Q: The target is an SCP domain-containing protein from Clitoria ternatea, possibly a single domain of it: MCYITLAQDSPEEYLDEHNKARAEVGVGPLKWNETIAAYALKYAKLMVEKNCDVAPSRGPYGESQALGVEMSGADAVTLWLSEKPNYELKSNKCVFGECSHYTQMVWRNSTDLGCASLKCPTVGVFIICNYSPPGNIKGETPY

The starting binder is a nanobody: DVQLQASGGGSVQAGGSLRLSCVASQNIFSFPVIGWYRQVPGSQRERVALIISTDLTYAGSVEGRFTISRDNAKNSIYLQMNNLKPEDSAVYYCRALGSDSYWGQGTQVTVSS

The predicted pose of the binder on its target:
Amino acid sequence: MCYITLAQDSPEEYLDEHNKARAEVGVGPLKWNETIAAYALKYAKLMVEKNCDVAPSRGPYGESQALGVEMSGADAVTLWLSEKPNYELKSNKCVFGECSHYTQMVWRNSTDLGCASLKCPTVGVFIICNYSPPGNIKGETPY
Amino acid sequence: DVQLQASGGGSVQAGGSLRLSCVASQNIFSFPVIGWYRQVPGSQRERVALIISTDLTYAGSVEGRFTISRDNAKNSIYLQMNNLKPEDSAVYYCRALGSDSYWGQGTQVTVSS
């Protein structure tokens, strides 16, 4: 099967900012995984069918999702990174709002990344990234 | 609805400087990401300099030469561009990014050798 794609999102669009953030905290880079990307795409198609009534996929991967008007993959990753100042390593807690997207981005033991983005006709662009092994394990620090 | 107006572009010789300004119609500093992008015809817009929450980040090609700054009272961000090179020639856009995204009009920067 050959998909007719209008997608402008390359693996580098997702990987580059992840790996810059990981280098900043001394953890190894993520590599792109086509099996995980296929999983992400399958779930994104389901979300489009449900008019992007966003819900976790409940699969075997770590997961970050975003939904927004005219959002690119790089935009989603940048927004997840914006949670960095909310995380405090000493306490291993979000000291403000949310930080779990950031901590998953820099999770030492996660090695593989796969992402997808699809337009939801009524809302915007749905973006999902999945990580293996999953991060954000209760009681563990990301780095 | 947020409107962004970018200005300060122009023509300059290589090695010269320009300062771009972007004024917003209302407070943009509640957005988690604000900053500058640029686009050369036929290419995608690329990130130049961003304020991500409180952190500043720069494209590698401009680090050490460009400085992003903000003035909360004037609801403005700036891009000081020093030691300009011909490869910096592009249309520069400011942006506020959150769950919604707002772009300014572009301002042309042209650097001649």

Where do they meet?

A: Mostly on target helices bearing Glu17, Lys20, Glu24 and residues from Asp75 to Pro85, beside a loop containing Val69 and Met71. Numbering is sequential along each chain, not by an antibody scheme. All structures and binding outcomes here are computed rather than measured.

Q: Call the best design so far the reference. Can the T57L/S99V variant out-bind it?

A: No, it is predicted to fall short. In the binder's CDR2, Thr57 hydrogen-bonds to target Lys20, which a leucine side chain cannot do. Ser99, in CDR3, only grazes target Gly68 and Val69. Losing that bond may matter, but the variant has no reliable pose and neither mutation is isolated.

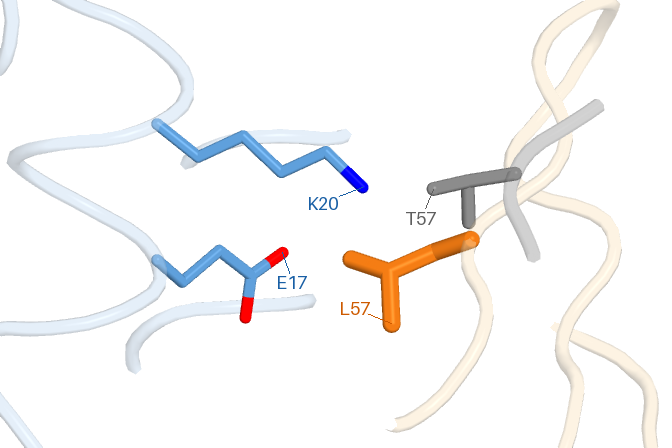
T57L beside target Glu17 and Lys20, with the old side chain gray, the new one orange and target residues blue. Only one of the repeated predictions is pictured each time, with dashes for its possible hydrogen bonds; the description keeps to bonds found in a majority of the models.

Q: Is the P32L/G98W variant a poorer binder than the reference?

A: Yes, it is predicted to be far poorer. Pro32, in CDR1, rests against target Leu79, while Gly98, in CDR3, brushes target Met71 and Leu79. Larger side chains might crowd this patch, though their placement is uncertain.

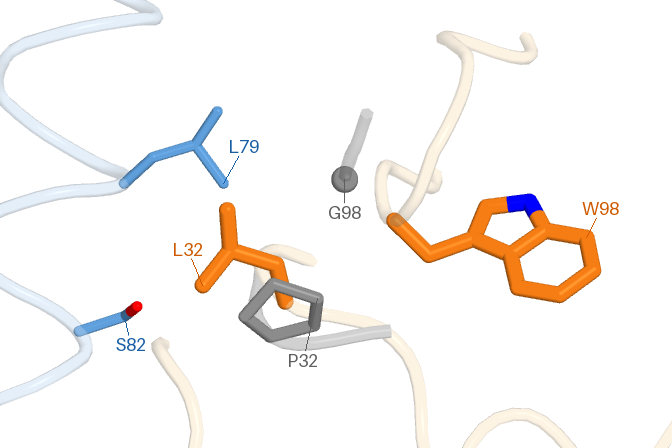
P32L/G98W with target Leu79 and Ser82.

Q: Is the binder improved by R95K?

A: It appears not; predicted binding worsens. Arg95, in CDR3, forms a salt bridge with target Asp75. Lysine keeps the charge yet yields no dependable pose, suggesting that arginine's reach or its broad, hydrogen-bonding tip matters.

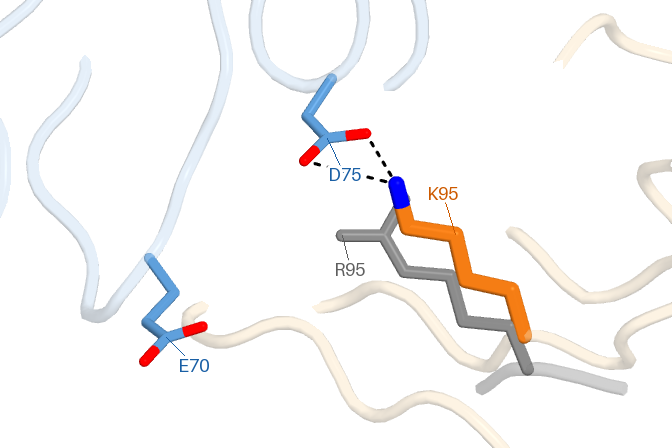
R95K with target Glu70 and Asp75.

Q: I need a binder at least as good as the reference. Does P32L/G98L clear that bar?

A: No, it falls far short in the prediction, with no trustworthy placement. Both binder positions originally border target Leu79, and using leucine instead of tryptophan at 98 brings no rescue. Losing the rigid proline is a shared suspect, though unproven.

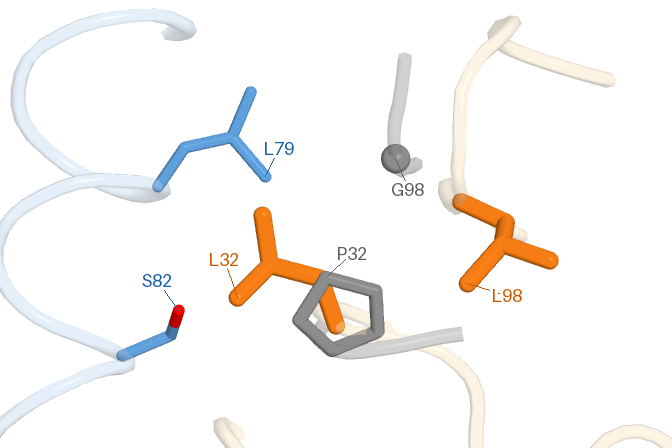
P32L/G98L with target Leu79 and Ser82.

Q: Suppose I introduce S99T/D100E. What happens to binding?

A: Predicted binding stays about level, so the starting design remains the reference. Ser99's faint touch on target Gly68 and Val69 fades with threonine, and neither acid at 100 steadily contacts the target. These conservative CDR3 changes probably have little to disturb.

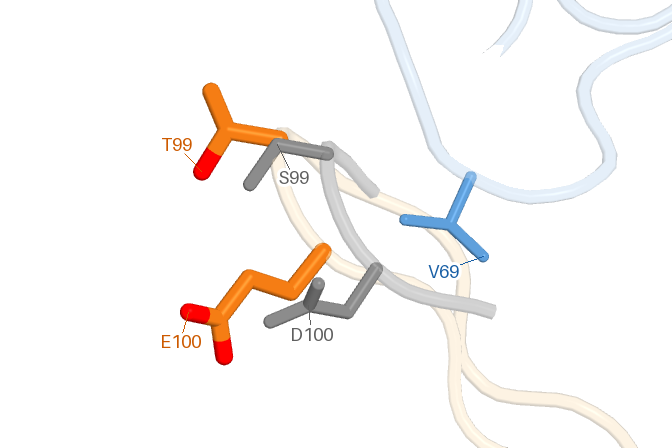
S99T/D100E with target Val69.

Q: Can you tell me whether R95H damages the interface?

A: Yes, binding is expected to suffer badly. Histidine is shorter than arginine and mostly neutral, so it probably cannot maintain the salt bridge to target Asp75. No reliable pose emerges.

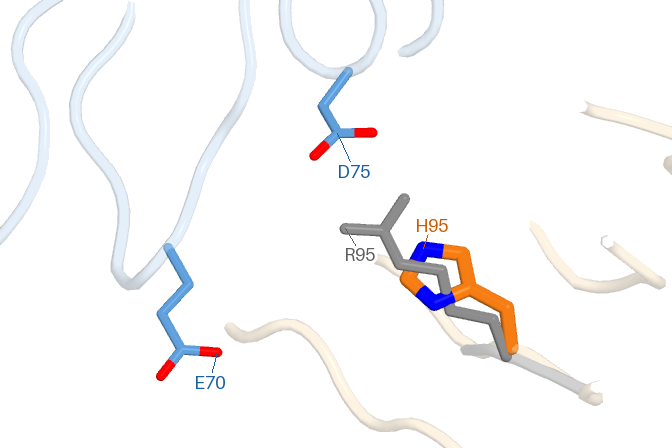
R95H with target Glu70 and Asp75.

Q: Can the G98R variant out-bind the reference?

A: Yes, it is predicted to, and G98R is carried forward. Like glycine, Arg98 only skims target Met71 and Leu79, so its own contacts do not explain the gain. Binder Ser99 acquires a backbone-to-backbone hydrogen bond with target Val69, while binder Ser53 loses its bond to the backbone of target Ser82. The benefit may come from CDR3 settling differently.

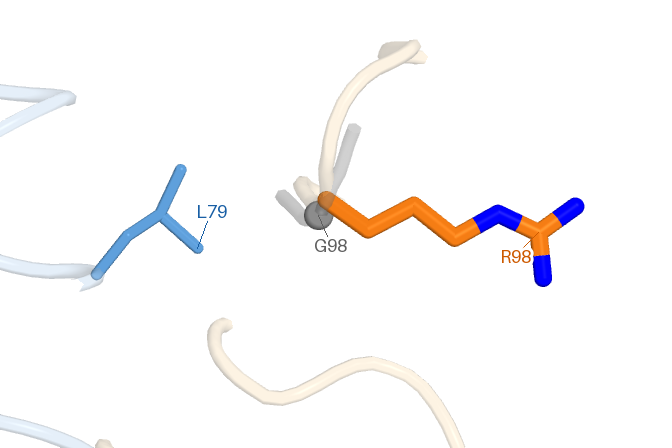
G98R with target Leu79.

Q: Is P32L/D55E a poorer binder than this new reference?

A: Yes, much poorer by prediction, and it cannot be placed with confidence. It alters both Pro32, lying against target Leu79, and CDR2's Asp55, salt-bridged to target Lys84. Glutamate preserves the charge but adds length, so either mutation could be responsible.

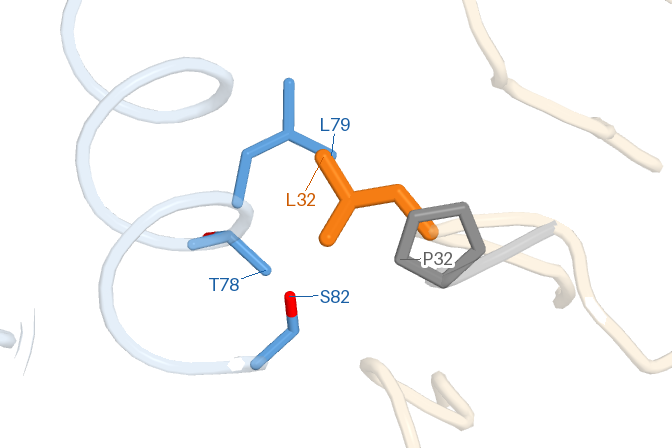
P32L with target Thr78, Leu79 and Ser82.

Q: Is the binder improved by L97W/S101R?

A: It appears not; modelled binding drops sharply. In CDR3, Leu97 nestles against target Asp75 and Leu79, and Ser101 lightly touches target Val69. The bulkier pair may not fit, but there is no dependable pose to confirm that.

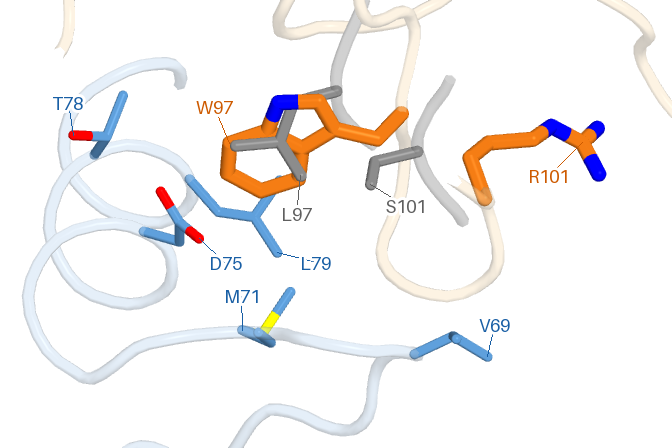
L97W/S101R with target Val69, Met71, Asp75, Thr78 and Leu79.

Q: Does P32T/D55W at least match the reference?

A: No, it is predicted to fall far below, with its position unresolved. It removes the proline that meets target Leu79 and the charge that pairs with target Lys84. Every variant replacing Pro32 fares badly, though always alongside another mutation.

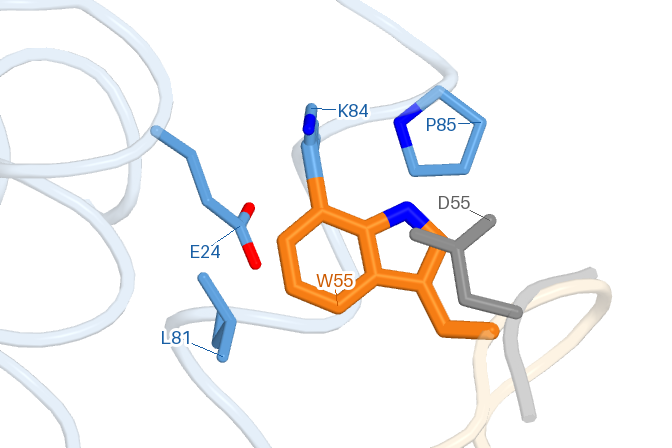
D55W with target Glu24, Leu81, Lys84 and Pro85.

Q: What happens to binding if I introduce I52L/T57D?

A: Predicted binding increases, and both CDR2 mutations are kept. Ile52 contacts target Thr78 and Ser82, whereas Leu52 meets Leu81 and Ser82. Asp57 turns the hydrogen bond with target Lys20 into a salt bridge, despite the like charges of target Glu17 and Glu24 nearby.

Elsewhere, binder Val33 gains packing against target Leu79, and binder Ser53 loosens from target Ser82 and Pro85. Framework Arg47 presses against target Glu17, but loses its hydrogen bond to Thr78 and nears the positive Lys20. The new bridge and packing plausibly outweigh these costs, though neither mutation can take sole credit.

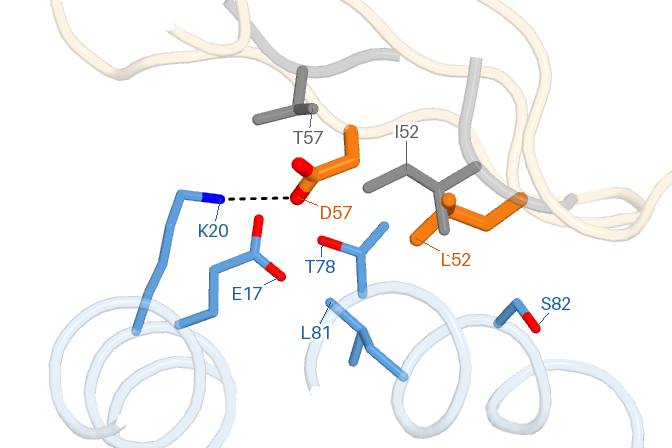
I52L/T57D with target Glu17, Lys20, Thr78, Leu81 and Ser82.

Q: Would S53G damage the interface?

A: No, it is predicted to benefit binding, and it joins the reference. Ser53 only grazes target Ser82 and Pro85, and Gly53 makes no lasting contact, so contacts do not explain the gain. Glycine may let CDR2 bend more comfortably.

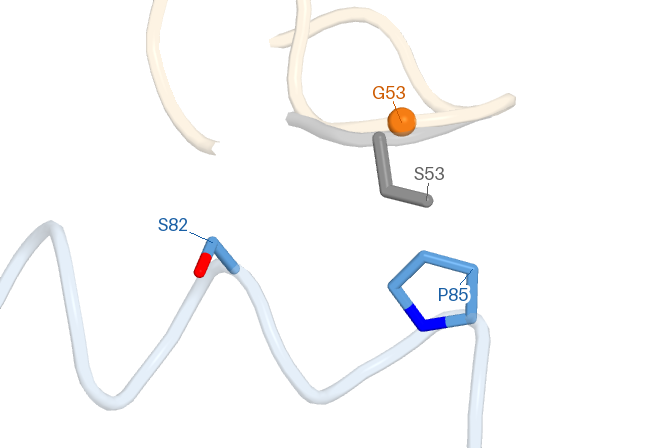
S53G with target Ser82 and Pro85.

Q: Can the R95N variant out-bind that reference?

A: No, its computed binding is far weaker, with no convincing pose. Short, neutral asparagine cannot form arginine's salt bridge to target Asp75. Together with lysine and histidine, it suggests that both charge and shape count here.

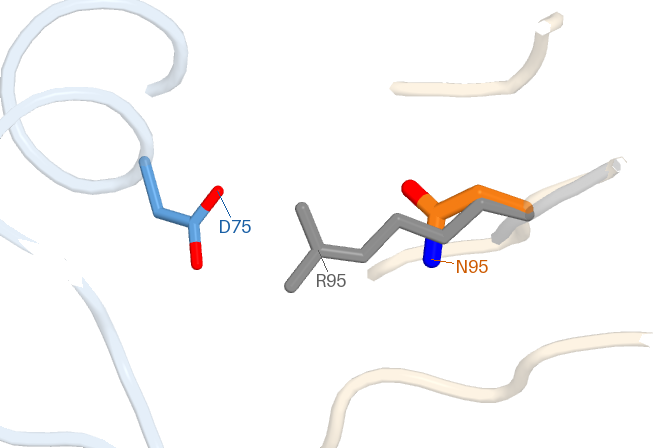
R95N with target Asp75.

Q: Does T54I make a poorer binder?

A: Yes, a far poorer one in the prediction. Thr54, in CDR2, scarcely reaches target Pro85, while Ile54 packs against it, so the contacts leave the loss unexplained. Threonine's hydroxyl or smaller size may suit the loop.

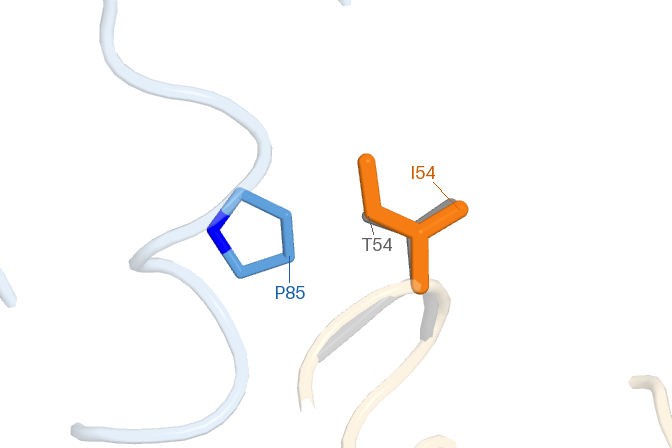
T54I with target Pro85.

Q: Is the binder improved by D55Y?

A: It appears so; predicted binding strengthens, and Tyr55 is kept. By this stage Asp55 lacks its earlier salt bridge and simply rests on target Pro85. Tyrosine lies against target Leu81, Lys84 and Pro85 and hydrogen-bonds to Glu24. Its ring probably suits those nonpolar surfaces, including lysine's carbon chain, while its hydroxyl can reach the acid.

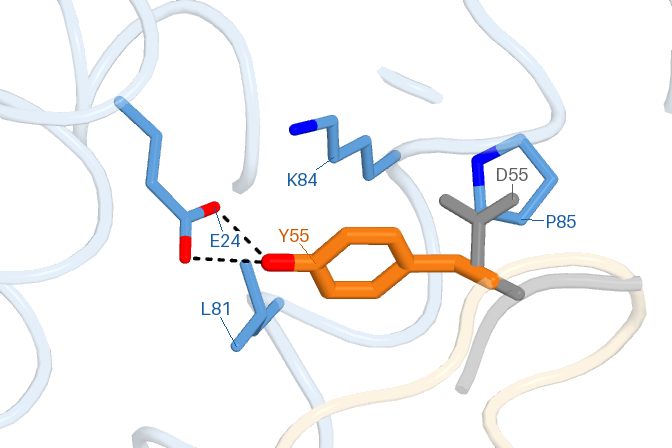
D55Y with target Glu24, Leu81, Lys84 and Pro85.

Q: With that reference as the bar, does Y55R clear it?

A: No, it is predicted to miss by a wide margin. Arg55 makes a salt bridge with target Glu24 and still contacts Leu81, but gives up tyrosine's packing against Lys84 and Pro85 and brings positive charge near Lys84. Those costs seem to outweigh the bridge.

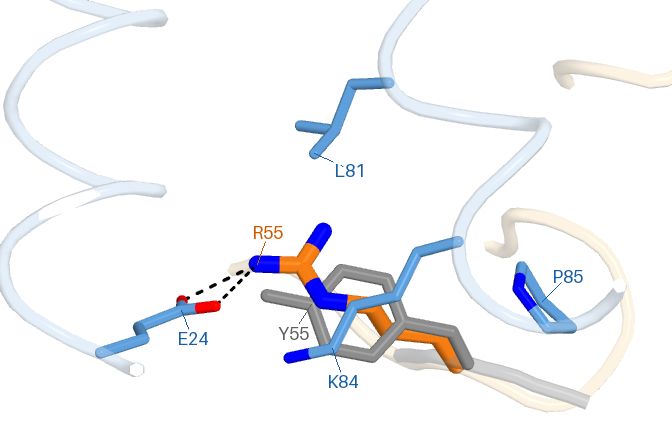
Y55R with target Glu24, Leu81, Lys84 and Pro85.

Q: Which design is best overall?

A: The one carrying I52L/S53G/D55Y/T57D/G98R, predicted to bind far better than the start, with a confidently modelled interface: DVQLQASGGGSVQAGGSLRLSCVASQNIFSFPVIGWYRQVPGSQRERVALILGTYLDYAGSVEGRFTISRDNAKNSIYLQMNNLKPEDSAVYYCRALRSDSYWGQGTQVTVSS

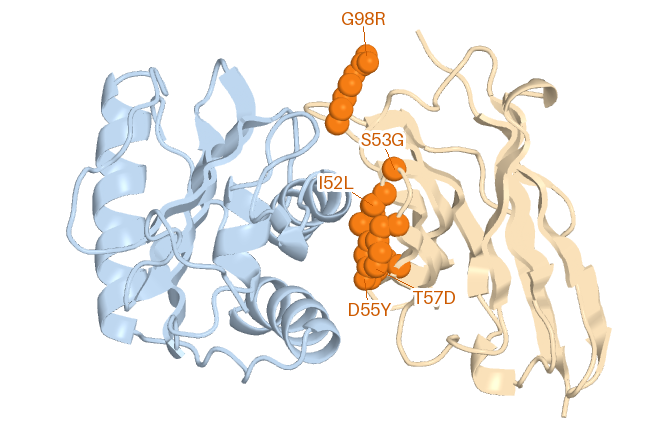
The final complex, with the target pale blue, the binder pale orange and side chains that differ from the start as orange spheres.

Q: What does this target want from a binder?

A: The predictions favor nonpolar packing along the target's Thr78 to Pro85 stretch, supplied by binder Pro32, Val33, Leu52, Leu97 and Tyr55, which also hydrogen-bonds to target Glu24. Around that they favor matched charges: binder Arg95 with target Asp75, Arg47 with Glu17, and Asp57 with Lys20. The binder's backbone adds hydrogen bonds from Tyr58 to target Lys20 and from Ser99 to target Val69. Gly53 and Arg98 seem to help indirectly, while the case for Val33, Arg47 and Tyr58 rests on contacts alone.

They disfavor replacing Arg95, even with lysine, and putting isoleucine at 54 or arginine at 55. Less certainly, because the mutations come in pairs, they also disfavor replacing Pro32, making 57 and 99 hydrophobic together, or enlarging 97 and 101 together.